# Mutating a minibinder against an Actinomycetes HTH marR-type domain-containing protein

Target sequence: MTSPGPADTAAELADALTRAMKRIRRRTMQRLEPYGITPAQARALRTLAHAPGCESAETMRLSELAERLRIAPRSATTVVDALEEAGLVARTPDPADRRAVRLVLTTAGHGALERISQVRHEVAQQYFGPVSPAEQDSLLRALRHAEEAYEAGTTP

Starting minibinder: PPVFSEDDLDDFAWFREKVARERGDDFSLREVSRRFLKYFFGSDDLVDDLIAQLKREGIGADLPDD

In silico complex, binder last:
């Protein structure tokens, strides 16, 4: 029967956040199943949509996608093949290097992203439903504070 | 870089438990891996890569190979 210290509380928070993220992700994927969107496809689409520093937010090289997903290029190729077959992504030649391929979201790909976002929103609302709005706000502020400090390089 | 991410392996562990609870069947590591890949990736083309990575990580060691 020991009172938790700040270090113990941080570890418990990390565990709780991990569980929350996994439950939200898994329920989201279950609800996306009728639309034919696999979890790997959803991750790849979201990664393509969040491609800052590109002239187009929805275009990046296949090698860059693999790097952002932290997987081998052939694993990324398998996911992209599936996305292209589903009509969600298109391969286009890189204007700067004809041997390189850029990935671009199709109109259907943008629609799939909207669906993924809506389903994640609904699942998150269900998960946090028992938590009061004031408690949700407080948690969100704490997480934003930690992220801002991390981005500033003050946290290892 | 690994063929499959940490998130993929976490999803595999979850998927394995989901299949076991819903079917009540004992599936081999290969069969669970194929079903996982079809469900999560849309293709089981990388099943041998997945099994190799799972074995390196010690995941699914309690399942028969086939």
């Amino acid at each position: 029967m020991t009172s938790p210290g700040p270090a113990d509380t941080a570890a418990e928070l990390a565990d709780a956040l991990t569980r929350a993220m996994k439950r939200i992700r898994r329920r989201t994927m279950q609800r996306l199943e009728p639309y034919g969107i696999t979890p790997a496809q959803a991750r790849a689409l979201r990664t393509l949509a969040h491609a800052p520093g590109c002239e187009s937010a929805e275009t990046m090289r296949l090698s860059e996608l693999a790097e952002r997903l932290r997987i081998a290029p052939r694993s990324a190729t398998t996911v992209v093949d599936a996305l292209e077959e589903a009509g969600l992504v298109a391969r286009t030649p890189d204007p700067a290097d004809r041997r390189a391929v850029r990935l671009v979201l199709t109109t259907a790909g943008h629609g799939a992203l909207e669906r993924i976002s809506q389903v994640r929103h609904e699942v998150a609302q269900q998960y946090f439903g028992p938590v009061s709005p004031a408690e949700q706000d407080s948690l969100l502020r704490a997480l934003r504070h930690a992220e801002e400090a991390y981005e500033a390089g003050t946290t290892p | 870089p690994p063929v499959f991410s940490e998130d993929d392996l976490d999803d595999f562990a979850w998927f394995r438990e989901k299949v076991a609870r819903e079917r009540g069947d004992d599936f081999s590591l290969r069969e669970v891996s194929r079903r996982f890949l079809k469900y999560f990736f849309g293709s089981d083309d990388l099943v041998d890569d997945l099994i190799a990575q799972l074995k390196r990580e010690g995941i699914g060691a309690d399942l028969p190979d086939d």

Every structure and outcome here is a computed prediction, with no laboratory measurement behind it.

## Y39R

Binder Y39, in helix 2, rests against target E33 and hydrogen-bonds to it. Built from the starting sequence, the Y39R variant is predicted to be the stronger binder and becomes the working design. Arginine forms a salt bridge with E33 and a hydrogen bond to the target's M29 backbone, although binder D7 loses its bridge to target R25. Pairing opposite charges probably helps.

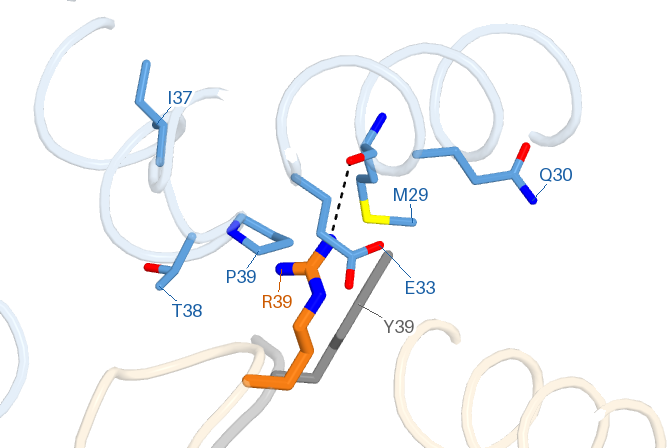
Y39R near target M29, E33 and P39, with the old side chain gray, the new one orange and target residues blue. Only one of the repeated predictions is pictured each time, with dashes for its possible hydrogen bonds; the discussion ignores those that don't recur across predictions.

## D7K/F41V

Binder D7, in helix 1, now only grazes target R25, while F41, in helix 2, lies against target A40 and V79. In the model, the variant falls far short of the working design. No reliable placement emerges. Lysine may be repelled by nearby arginines, or valine may be too short to pack.

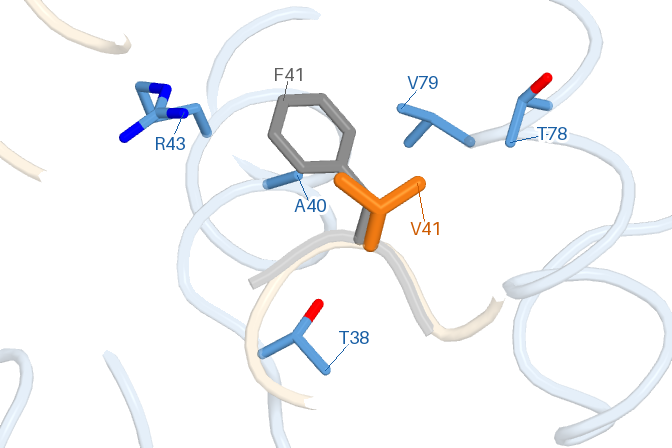
F41V overlaid on the earlier pose, near target A40, T78 and V79.

## R39K

Binder R39 touches target E33 and the M29 backbone. All told, the R39K variant is expected to bind about equally well, and arginine stays. Lysine keeps only the E33 salt bridge, suggesting that charge matters more here than the backbone hydrogen bond.

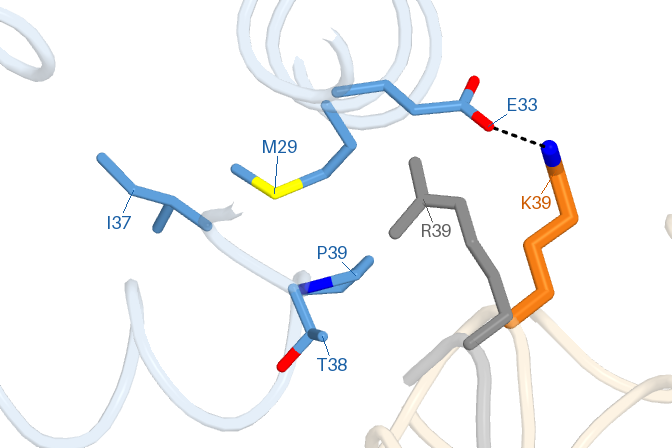
R39K near target M29 and E33.

## D49M

Binder D49, in helix 3, forms a salt bridge with target R74. With D49M installed, the binder is predicted to be far inferior. Its position on the target becomes uncertain, plausibly because neutral methionine cannot replace the charge pair.

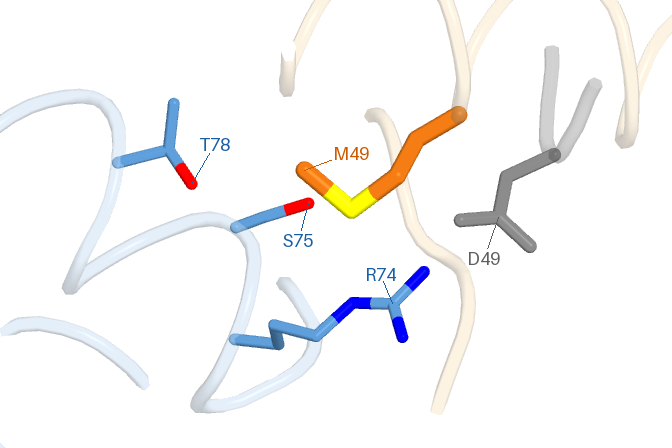
D49M near target R74, S75 and T78.

## D7R

Binder D7 sits at the edge of target R25. According to the model, D7R greatly diminishes binding. The complex has no dependable arrangement, probably because a positive charge now faces target R25 and R43. Even a lightly contacting position can be sensitive to charge.

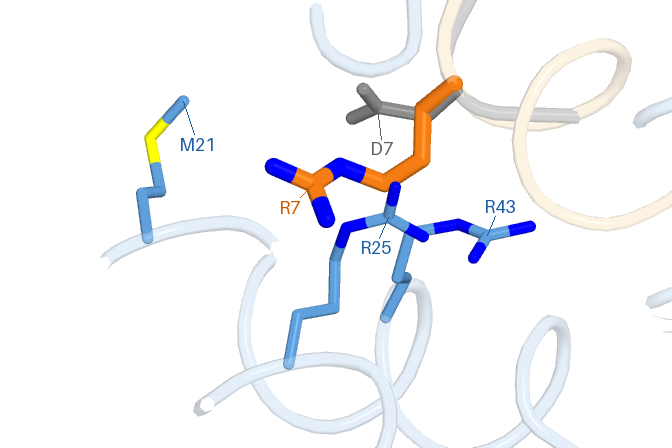
D7R overlaid on the earlier pose, near target R25 and R43.

## K18R/F40N

Binder K18, in helix 1, has no lasting target contact. F40, in helix 2, touches target M29 and P39, and its backbone hydrogen-bonds to target T38 and A40. The K18R/F40N variant is the stronger binder in the prediction and becomes the working design. R18 bridges to target E33, N40 retains only the T38 bond, and binder D7 regains its bridge to target R25. The added charge pairs may outweigh the lost packing, but neither mutation can be credited alone.

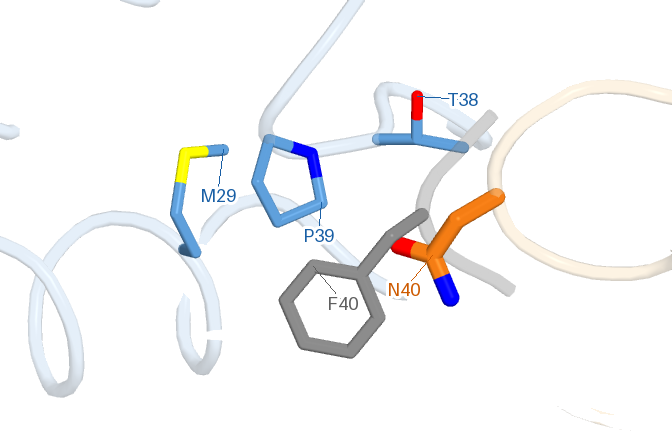
F40N near target M29, T38 and P39.

## D10E/R18K

Binder D10, in helix 1, bridges to target K22, R25 and R26, and binder R18 to target E33. As modelled, the variant underperforms the working design. K18 keeps its bridge, but E10 misses R26, and binder D7 and E17 lose their bridges too. The longer glutamate may unsettle this charged network, though R18K could contribute.

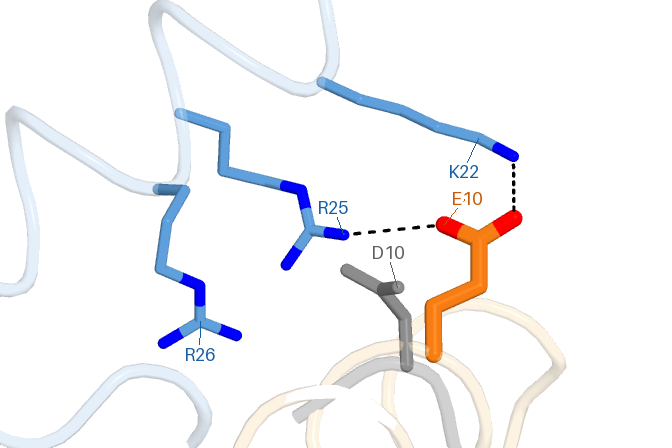
D10E near target K22, R25 and R26.

## E17P/R39K

Binder E17, in helix 1, pairs with target R26, while binder R39 now only brushes target E33 and T38. Overall, the variant is computed to bind more weakly. K39 bridges to E33, but P17 holds no contact, and binder W14 leaves target M29. Since R39K alone was neutral earlier, proline is the likelier cause: it removes a charge and tends to distort helices.

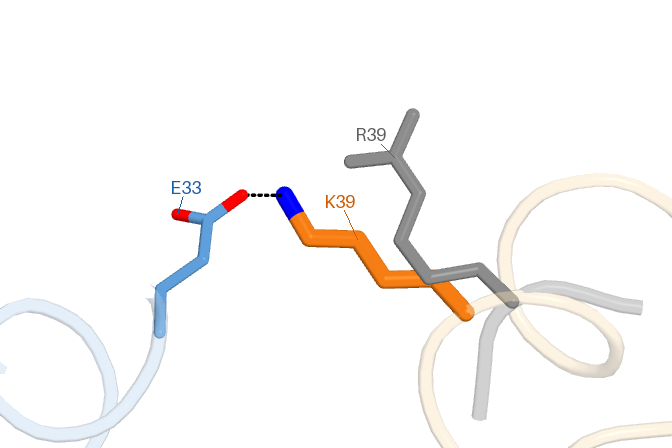
R39K beside target E33.

## F41L

Binder F41 lies against target A40, T78 and V79. With F41L in place, the binder is predicted to be superior, and it becomes the working design. Leucine keeps T78 and V79, and binder L46 gains contact with T78, while binder W14 loses target M29. A smaller hydrophobic side chain may let this patch fit together better.

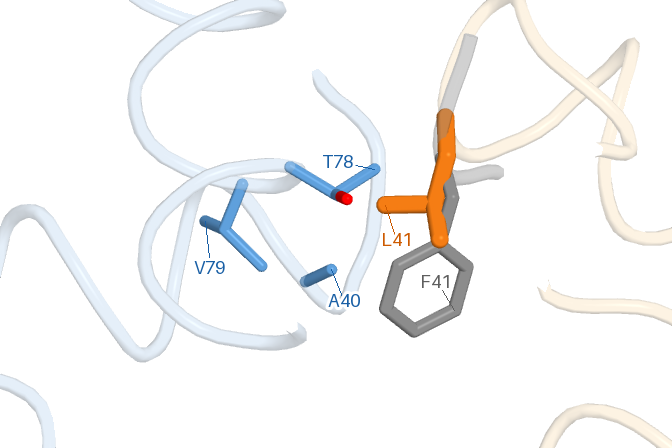
F41L near target A40, T78 and V79.

## D11Q

Binder D11, in helix 1, bridges to target R25 and R43 and touches target P39. The model suggests that D11Q sharply reduces binding. No trustworthy pose results. Glutamine is polar but neutral, so the arginines apparently need a charged partner.

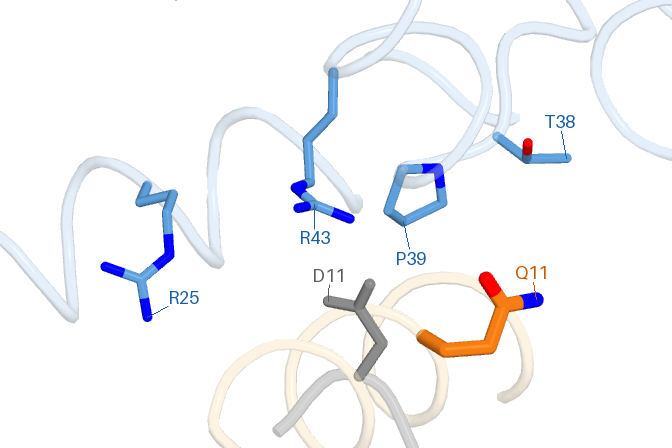
D11Q near target R25, P39 and R43.

## P2L

Binder P2, in the N-terminal loop, shares a backbone hydrogen bond with target A72. Made from the working design, the P2L variant is predicted to be much the weaker binder. That bond survives and binder R39 regains its bridge to target E33, but binder P1 leaves target I71. These small shifts hardly explain the drop; proline's rigidity may help position the loop.

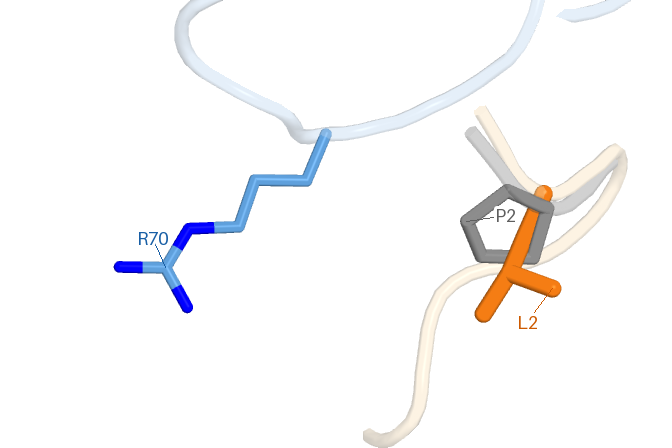
P2L beside target R70.

## S5D/D49S

Binder S5, in the same loop, skims target R43, L69 and I71, while binder D49 pairs with target R74. The variant's computed binding falls far below the working design's. Its placement is unresolved. Losing the R74 bridge could suffice, as D49M suggests, so the effect of S5D is unknown.

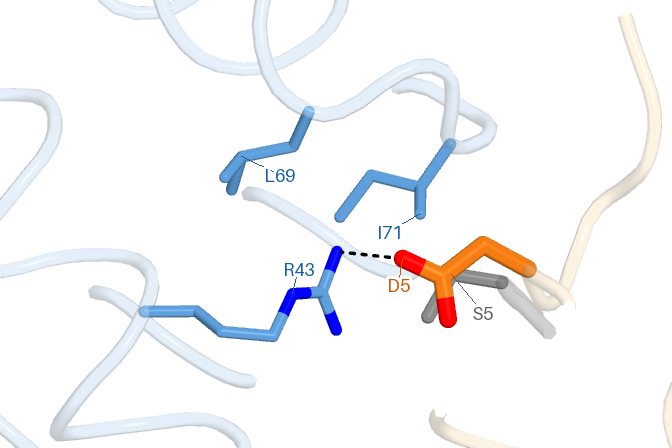
S5D near target R43, L69 and I71.

## S5G/N40M

Binder S5 makes only glancing contacts, and the backbone of binder N40 hydrogen-bonds to target T38. Taken together, the mutations are expected to weaken binding greatly. The model settles on no clear pose. Glycine may loosen the loop, or methionine may fit poorly beside T38.

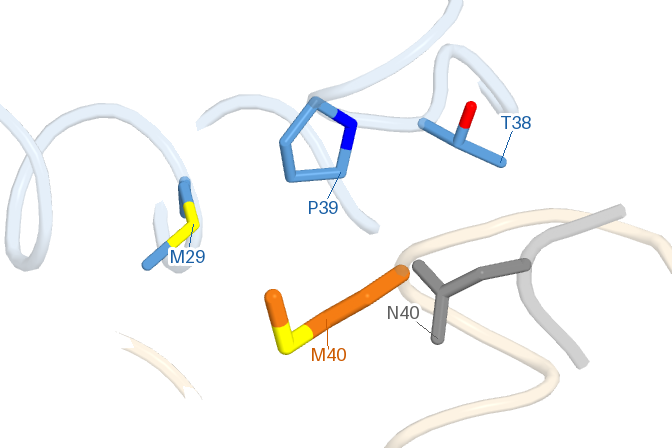
N40M near target M29, T38 and P39.

## D11H

Binder D11 links target R25 and R43. Carrying D11H, the binder is predicted to be inferior. It adopts a different pose, in which histidine only grazes target P39. As with glutamine, the missing negative charge is the likely cause.

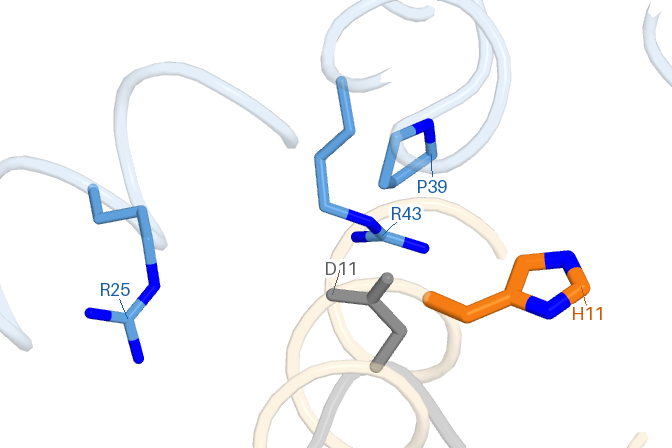
D11H near target R25, P39 and R43.

## F4L/D49G

Binder F4, in the N-terminal loop, lightly touches target I71, and binder D49 bridges to target R74. By the model's account, F4L/D49G severely diminishes binding. L4 still brushes I71, but G49 contacts nothing steadily, and binder P1, D10 and L46 each lose a contact. The absent aspartate is again the main suspect, though F4L may contribute.

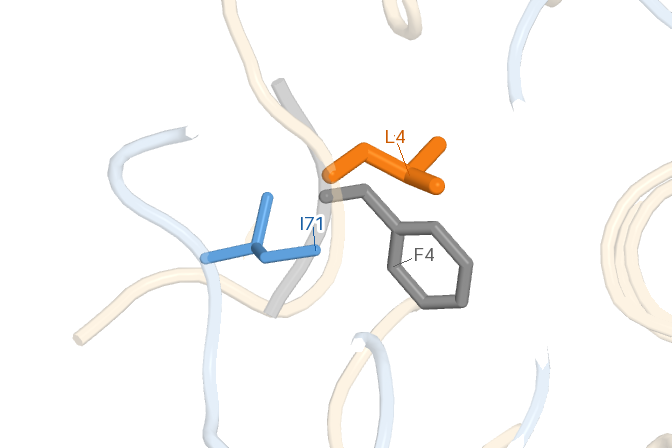
F4L beside target I71.

## N40Y

Binder N40 contacts target T38 through its backbone. Derived from the working design, the N40Y variant is modelled as a far weaker binder. Tyrosine keeps that bond and adds packing against target P39 and A40, and binder R39 re-engages target E33, yet binder L41 loses target V79. The ring may displace its neighbor; extra contacts do not guarantee a better fit.

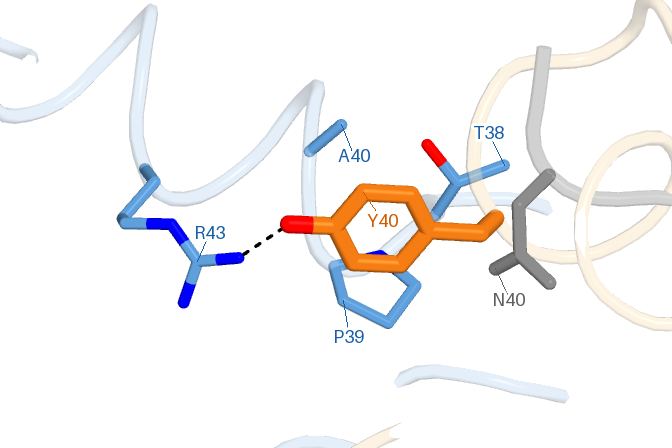
N40Y near target T38, P39 and A40.

## V3A/D7E/F36Y

Binder V3, in the N-terminal loop, hydrogen-bonds through its backbone to target S75. Binder D7 touches target R25 and R43, bridging to R25, and binder F36, in helix 2, has no stable target contact. In the prediction, the variant outperforms the working design and replaces it. A3 keeps the S75 bond, and Y36 stays off the target. E7 still touches both arginines, with a backbone hydrogen bond to R25 replacing the bridge. The contacts do not explain the gain or single out a mutation.

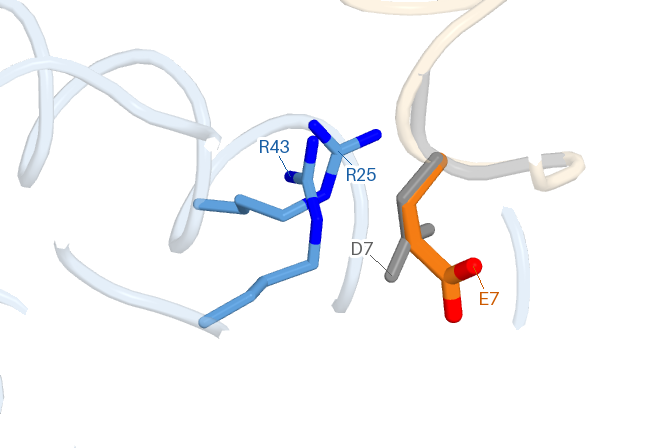
D7E near target R25 and R43.

## N40K

Binder N40 still holds its backbone bond to target T38. On balance, the N40K variant is predicted to bind more weakly, and asparagine stays. The pose changes, leaving lysine without a lasting contact. Its length or its charge may be unwelcome on this arginine-rich surface.

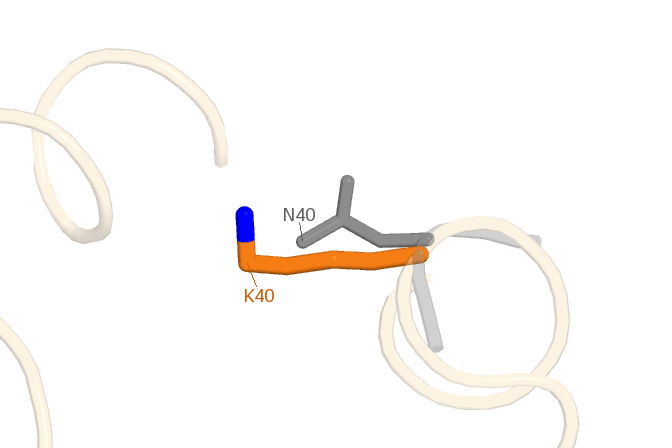
N40K, with the earlier binder overlaid on the variant's pose and no target residue near enough to draw.

## The final design

The best design carries V3A/D7E/K18R/F36Y/Y39R/F40N/F41L. It is predicted to bind far better than the start, with a confidently modelled interface.

Final sequence: PPAFSEEDLDDFAWFRERVARERGDDFSLREVSRRYLKRNLGSDDLVDDLIAQLKREGIGADLPDD

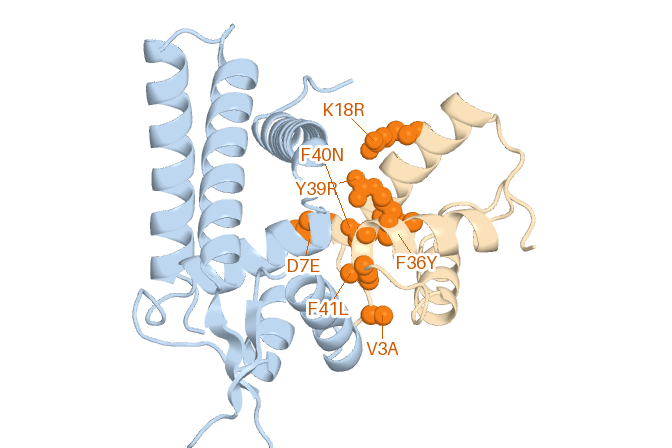
The final complex, with the target pale blue, the binder pale orange and side chains that differ from the start as orange spheres.

## What the target wants

The predictions favor acidic binder residues facing target K22, R25, R26 and R43. These are D8, D10, D11, E17 and either aspartate or glutamate at position 7, with D49 separately meeting target R74. Target E33 suits a positive partner, supplied first by binder R39 and finally by R18.

Hydrophobic packing comes from binder W14 against target R26, M29 and Q30, and from binder L41 and L46 around target T78, with leucine preferred to phenylalanine at 41. The binder's N-terminal loop makes backbone bonds to target A72 and S75 and fares better with proline than leucine at 2. Compact asparagine suits binder position 40, beside target T38.

The predictions disfavor a positive charge at binder position 7, loss of the acid at 11 or 49, tyrosine or lysine at 40, and probably proline at 17.